# Side-chain replacements in a minibinder against an SRPBCC family protein

## The starting design

The target was an SRPBCC family protein from Nitriliruptor sp., and the binder was a 70-residue minibinder. Structures and binding changes alike were computed, reflecting a structure prediction model's assessment of each variant's interface; nothing was measured.

Target sequence: MPTVSSSIEIAAPEEPVWDLESDPRRYPEWVVATDRMLDVPSDALRHGATYREYGGVAPFKSESEWLVTVFEPHRRQVHLGDDGTVELELTIEIEPIDGGSRLTHTLEARPRGLLGALLRLMWPLIVSRRLQRSNDQTVANAKRLVESGST

Starting binder sequence: DYLEEFDRRFARIPGLNLSAARRRRIARRFVESYEQSYGRPLEDLTPEELAEIYRDLDAMEEAVRRVLAQ

Binder helix 2 lay along the target's Ala58–Lys61 loop. Its Phe30 and Tyr34 rested on the loop, Ser33 hydrogen-bonded to the loop's backbone, and Arg29 and Gln36 made polar contacts nearby. Helix 3 faced a hydrophobic helical surface of the target, with its Glu52 and Asp56 forming salt bridges to target Arg130. All replacements below were made in the binder, each on the running best.

## Polar contacts of helix 2 and the face of helix 3

The first variant combined Arg29Asn and Gln36Glu. Arg29 had paired with target Asp83, hydrogen-bonded to the Lys61 backbone and touched Leu115. Gln36 had hydrogen-bonded to target Arg36 and contacted Asp35, Tyr54 and Lys61. Modeling suggested that the pair greatly loosened binding versus the starting design. No reliable pose emerged. Losing the salt bridge may have mattered, but the replacements were not separated.

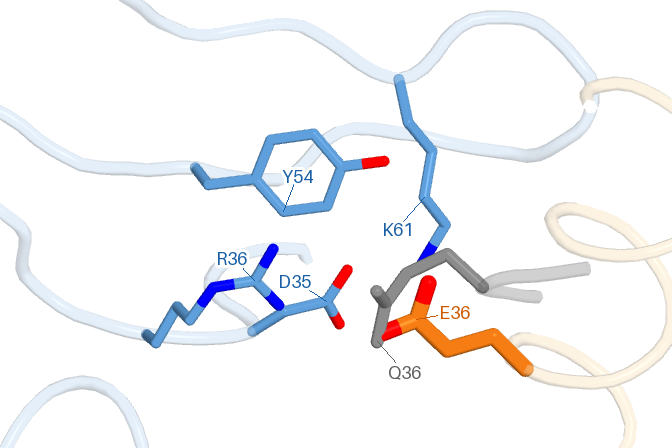
Gln36Glu beside target Asp35, Arg36, Tyr54 and Lys61, with the old side chain gray, the new one orange and target residues blue. Here and below, any dashes link polar atoms that lie close in one sampled model; the text counts only contacts that most of the models share.

Ala59Phe enlarged a residue that only grazed target Leu125 and Ile126. With it, the binder was predicted to bind more tightly, and this variant became the running best. The ring lay against target Met122, Leu125 and Ile126, probably covering hydrophobic surface that alanine left exposed.

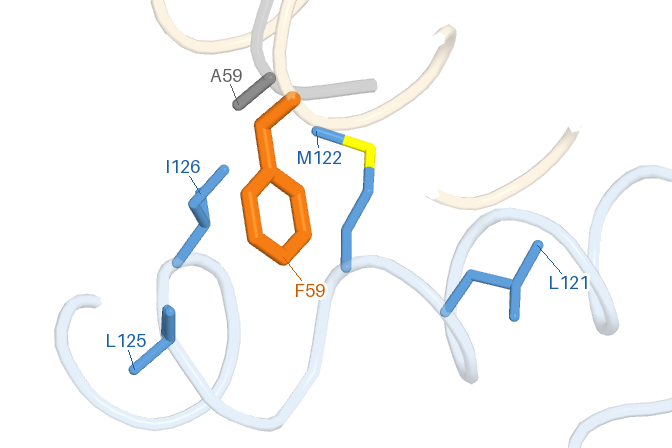
Ala59Phe with target Leu121, Met122, Leu125 and Ile126.

## Contacts with target Leu114, the loop and Arg130

Leu18Ile and Glu32Gln altered residues that rested on target Leu114 and brushed target Tyr54, respectively. Against the running best, predicted binding was judged far worse. The binder could not be placed reliably, and these modest contacts did not explain so large a loss.

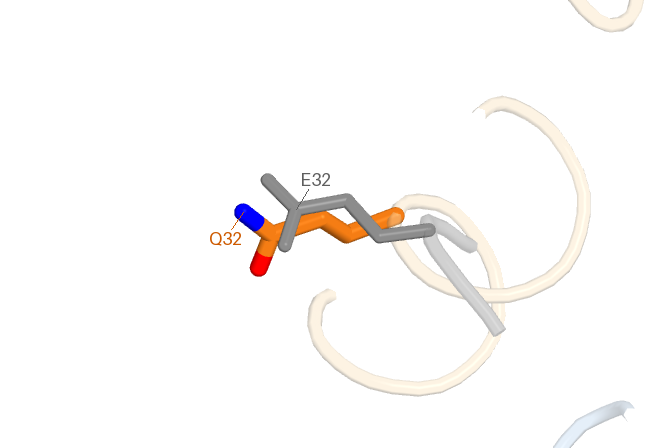
Glu32Gln, with no target residue close enough to be drawn.

Ser33Phe replaced the serine that nestled against target Ala58, Pro59 and Lys61 and hydrogen-bonded to the backbone of the latter two. The model suggested much looser binding and gave no dependable pose. A ring probably could not fit this close to the loop, and it offered no hydroxyl.

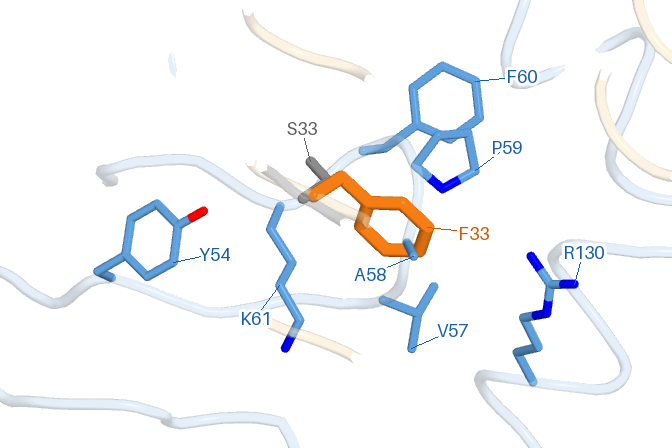
Ser33Phe laid onto the earlier design's pose, with target Tyr54, Val57 to Lys61 and Arg130.

Glu52Arg reversed the charge of a residue paired with target Arg130. The resulting binder was expected to bind far more loosely. Its position was uncertain, plausibly because attraction to Arg130 had become repulsion.

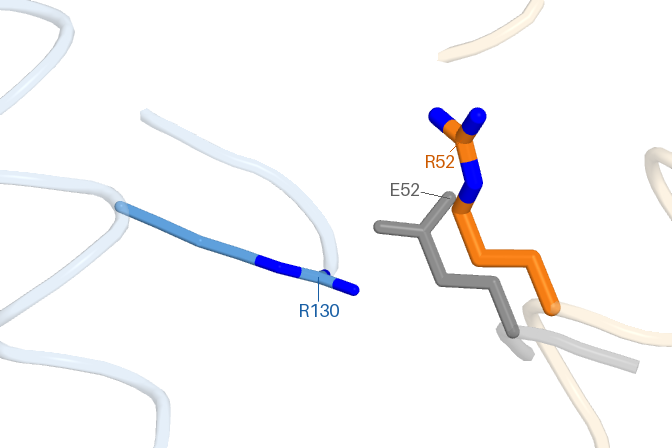
Glu52Arg beside target Arg130.

Arg22Asn and Ser33Ala changed a residue leaning on target Leu114 and the loop-binding serine. Computed binding was judged far worse, with no settled pose. Alanine adds no bulk, so loss of the hydroxyl could explain both Ser33 results, although Arg22Asn may have contributed here.

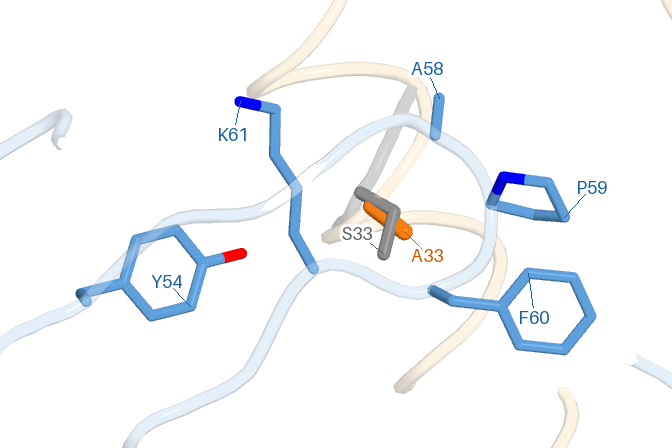
Ser33Ala laid onto the earlier design's pose, with target Tyr54 and Ala58 to Lys61.

Gln36Lys put a positive charge in place of the amide that hydrogen-bonded to target Arg36. Modeling indicated that it sharply loosened binding. No credible complex was found; repulsion from target Arg36 and Lys61 was a likely cause.

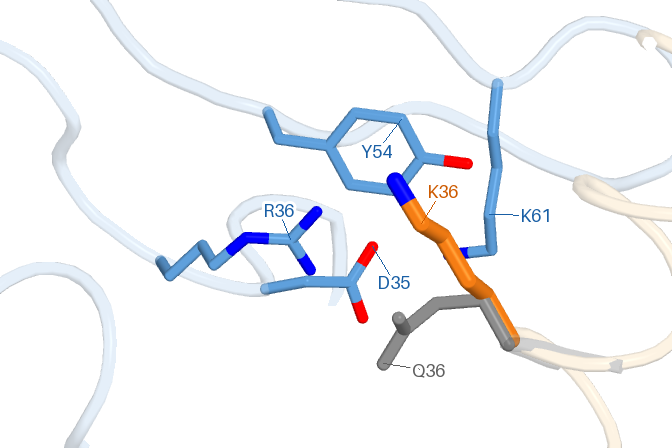
Gln36Lys laid onto the earlier design's pose, with target Asp35, Arg36, Tyr54 and Lys61.

Phe30Ile and Tyr34Asn removed two rings, the first lying on target Pro59 and Phe60, the second on Ala58 and Pro59. With both replacements, the binder was predicted to bind much more loosely. It had no well-defined pose, perhaps because smaller side chains could not enclose the proline.

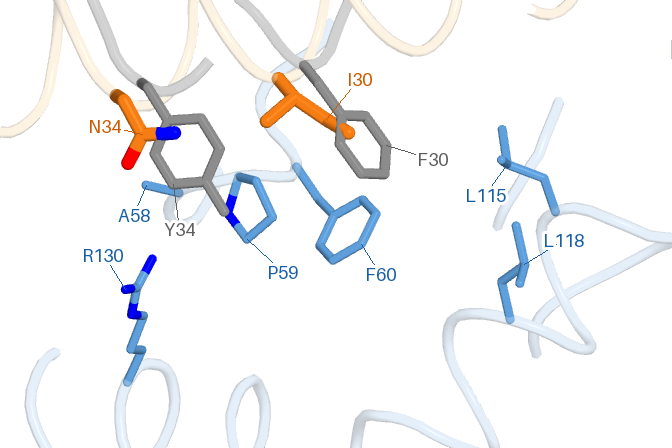
Phe30Ile and Tyr34Asn with target Ala58, Pro59, Phe60, Leu115, Leu118 and Arg130.

## The loop and its flanking surfaces

Gln36Asp and Phe59Val shortened the residue beside target Arg36 and the one covering target Met122, Leu125 and Ile126. Predicted binding was judged about equivalent, and the running best was retained. Asp36 hydrogen-bonded to target Tyr54 and touched Lys61, though it sat near the like-charged Asp35. Val59 kept all three hydrophobic partners, while some contacts elsewhere shifted. Both replacements may have been tolerated, or their effects may have offset each other.

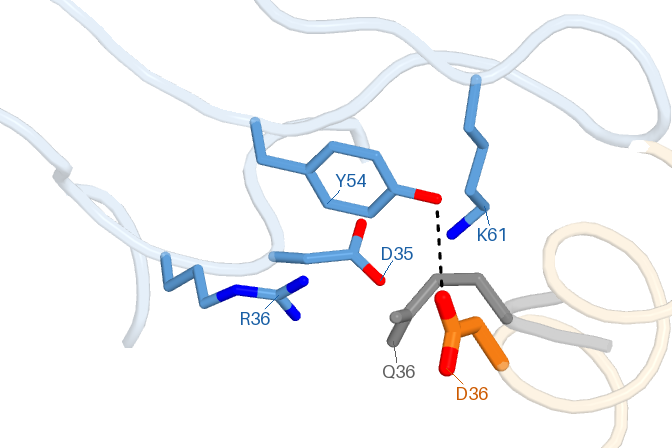
Gln36Asp with target Asp35, Arg36, Tyr54 and Lys61.

Ile26Glu and Arg29Val replaced two residues touching target Leu115, the arginine also pairing with target Asp83. The model suggested that together they greatly loosened binding, and it could not settle on a pose. Either a charge beside the leucine or the missing salt bridge could have been responsible.

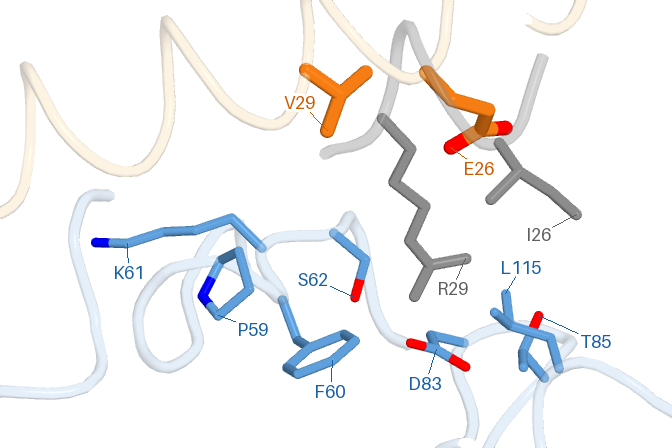
Arg29Val and Ile26Glu with target Pro59 to Ser62, Asp83, Thr85 and Leu115.

Tyr34Asn alone removed the ring lying on target Ala58 and Pro59. This binder was expected to bind far more loosely and had no trustworthy pose. The replacement was therefore damaging even without Phe30Ile, suggesting that a short amide could not stand in for tyrosine.

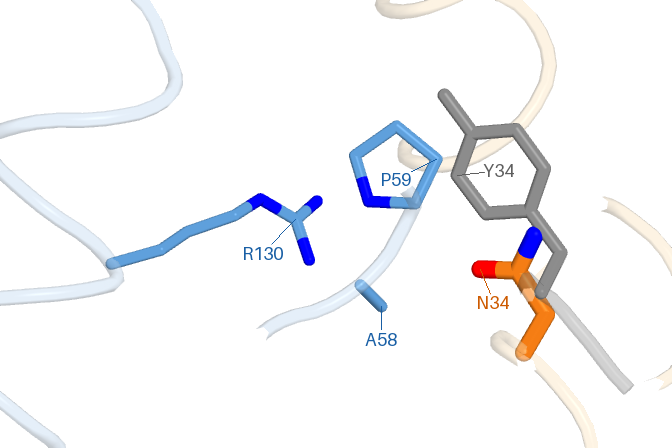
Tyr34Asn with target Ala58, Pro59 and Arg130.

Phe30Asn made a polar residue of the ring contacting target Pro59 and Phe60. Modeled binding was judged far worse. The pose shifted, Asn30 reached only Pro59, and binder Ser33 lost its hydrogen bond to the target Lys61 backbone. The ring had probably helped seat helix 2 on the loop.

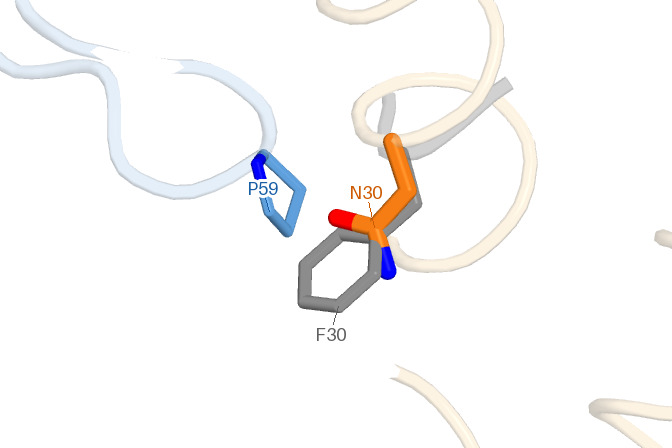
Phe30Asn with target Pro59, the old binder laid onto the new pose.

## Helix 3 along the target's hydrophobic surface

Val64Leu lengthened a residue in light contact with target Leu118 and Leu121. The modeled complex suggested looser binding than the running best. Leu64 did lie more fully against both leucines, so the contacts did not explain the decline; crowding was one possibility.

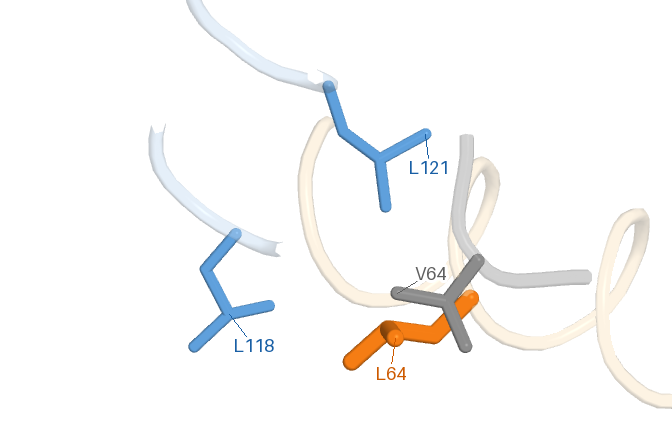
Val64Leu with target Leu118 and Leu121.

Arg55Phe replaced a residue with no consistent target contact. The binder was then predicted to bind more tightly, and the variant became the running best. Phe55 only skimmed target Ile126, while binder Ser33 gained a hydrogen bond to the target Phe60 backbone and lost contact with Ala58. Slight reseating, or removal of a positive charge from the helix facing target Arg130, may have helped.

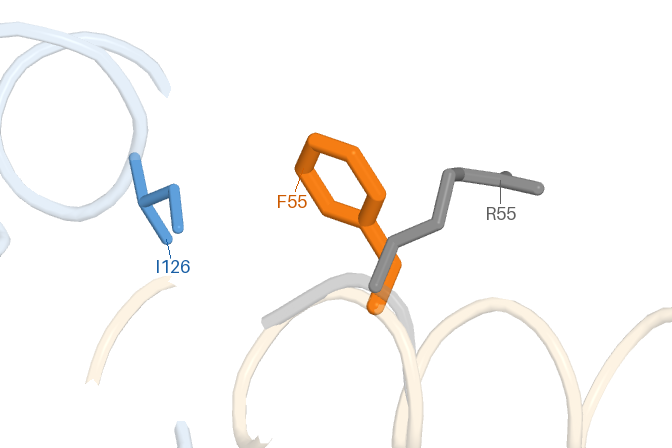
Arg55Phe beside target Ile126.

## Helix 2 near target Tyr54 and Pro59

Ala27Gly and Glu32Phe changed a residue with no lasting target contact and one that brushed target Tyr54. Predicted binding was judged better, and both replacements were carried forward. Phe32 lay against Tyr54, while Gly27 stayed clear of the target. Binder Phe30 gained target Leu115 and Leu118, although a few contacts were lost, including binder Arg29's backbone hydrogen bond. The aromatic pairing was a plausible cause, but neither replacement was tested alone.

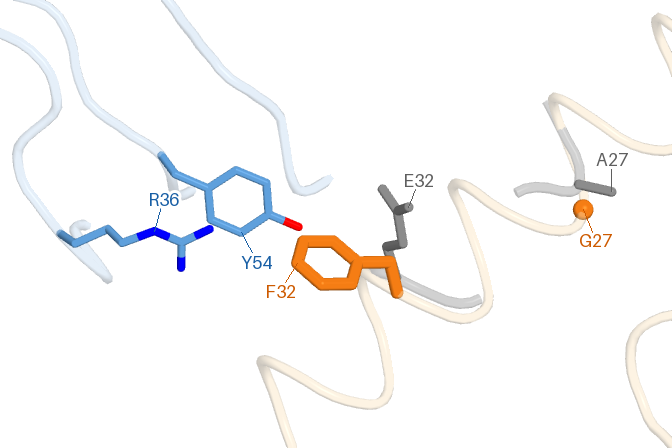
Glu32Phe and Ala27Gly with target Arg36 and Tyr54.

Phe32Tyr added a hydroxyl to the ring resting on target Tyr54. Modeling suggested essentially unchanged binding, and Phe32 was retained. Tyr32 kept that contact and hydrogen-bonded to target Arg36, a bond that may have added little in competition with water.

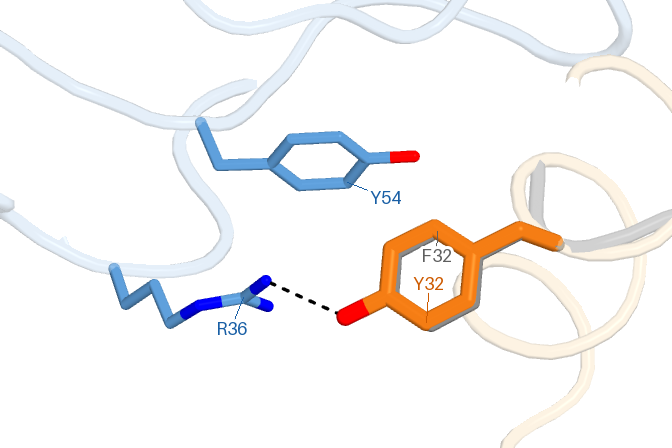
Phe32Tyr with target Arg36 and Tyr54.

Tyr34Phe removed the hydroxyl from the ring on target Ala58 and Pro59. Without it, the binder was predicted to bind far more loosely, and no reliable pose remained. Together with Tyr34Asn, this suggested that both ring and hydroxyl mattered, although the contacts showed no target hydrogen bond to explain it.

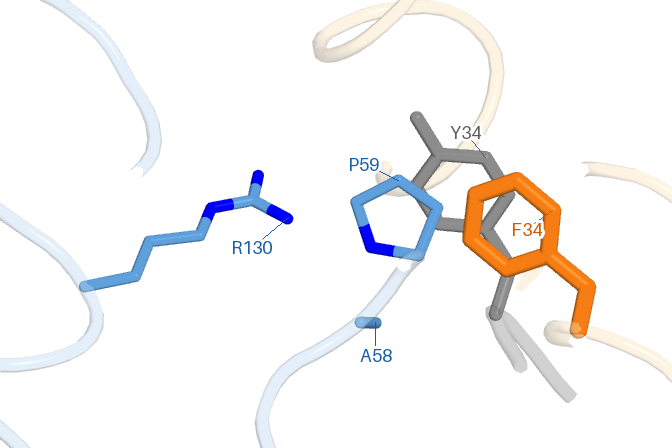
Tyr34Phe with target Ala58, Pro59 and Arg130.

## The best design and the target's preferences

The best design carried Ala27Gly, Glu32Phe, Arg55Phe and Ala59Phe. It was predicted to bind far better than the starting design, with a confidently modeled interface.

Final binder sequence: DYLEEFDRRFARIPGLNLSAARRRRIGRRFVFSYEQSYGRPLEDLTPEELAEIYFDLDFMEEAVRRVLAQ

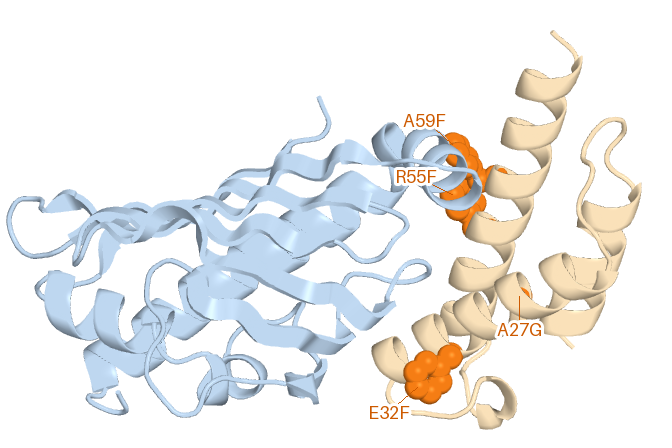
The final complex, with the target pale blue, the binder pale orange and side chains that differ from the start as orange spheres.

At the target's Ala58–Lys61 loop, the predictions favored binder Phe30 and Tyr34 around the target proline, with the small, hydrogen-bonding Ser33 against the backbone. They also favored hydrophobic cover from binder positions 55 and 59 over target Met122, Leu125 and Ile126. Phenylalanine served at both, and valine at 59 held up in one paired variant. An aromatic residue at binder position 32 appeared to suit target Tyr54.

Among polar contacts, the predictions favored an acid at binder position 52 facing target Arg130, and glutamine or possibly aspartate at 36. Keeping binder Arg29 opposite target Asp83 also appeared preferable, though it was only replaced in pairs. They disfavored positive charge at binder positions 36 and 52, bulk at 33, loss of the ring at 30, loss of either ring or hydroxyl at 34, and leucine in place of Val64.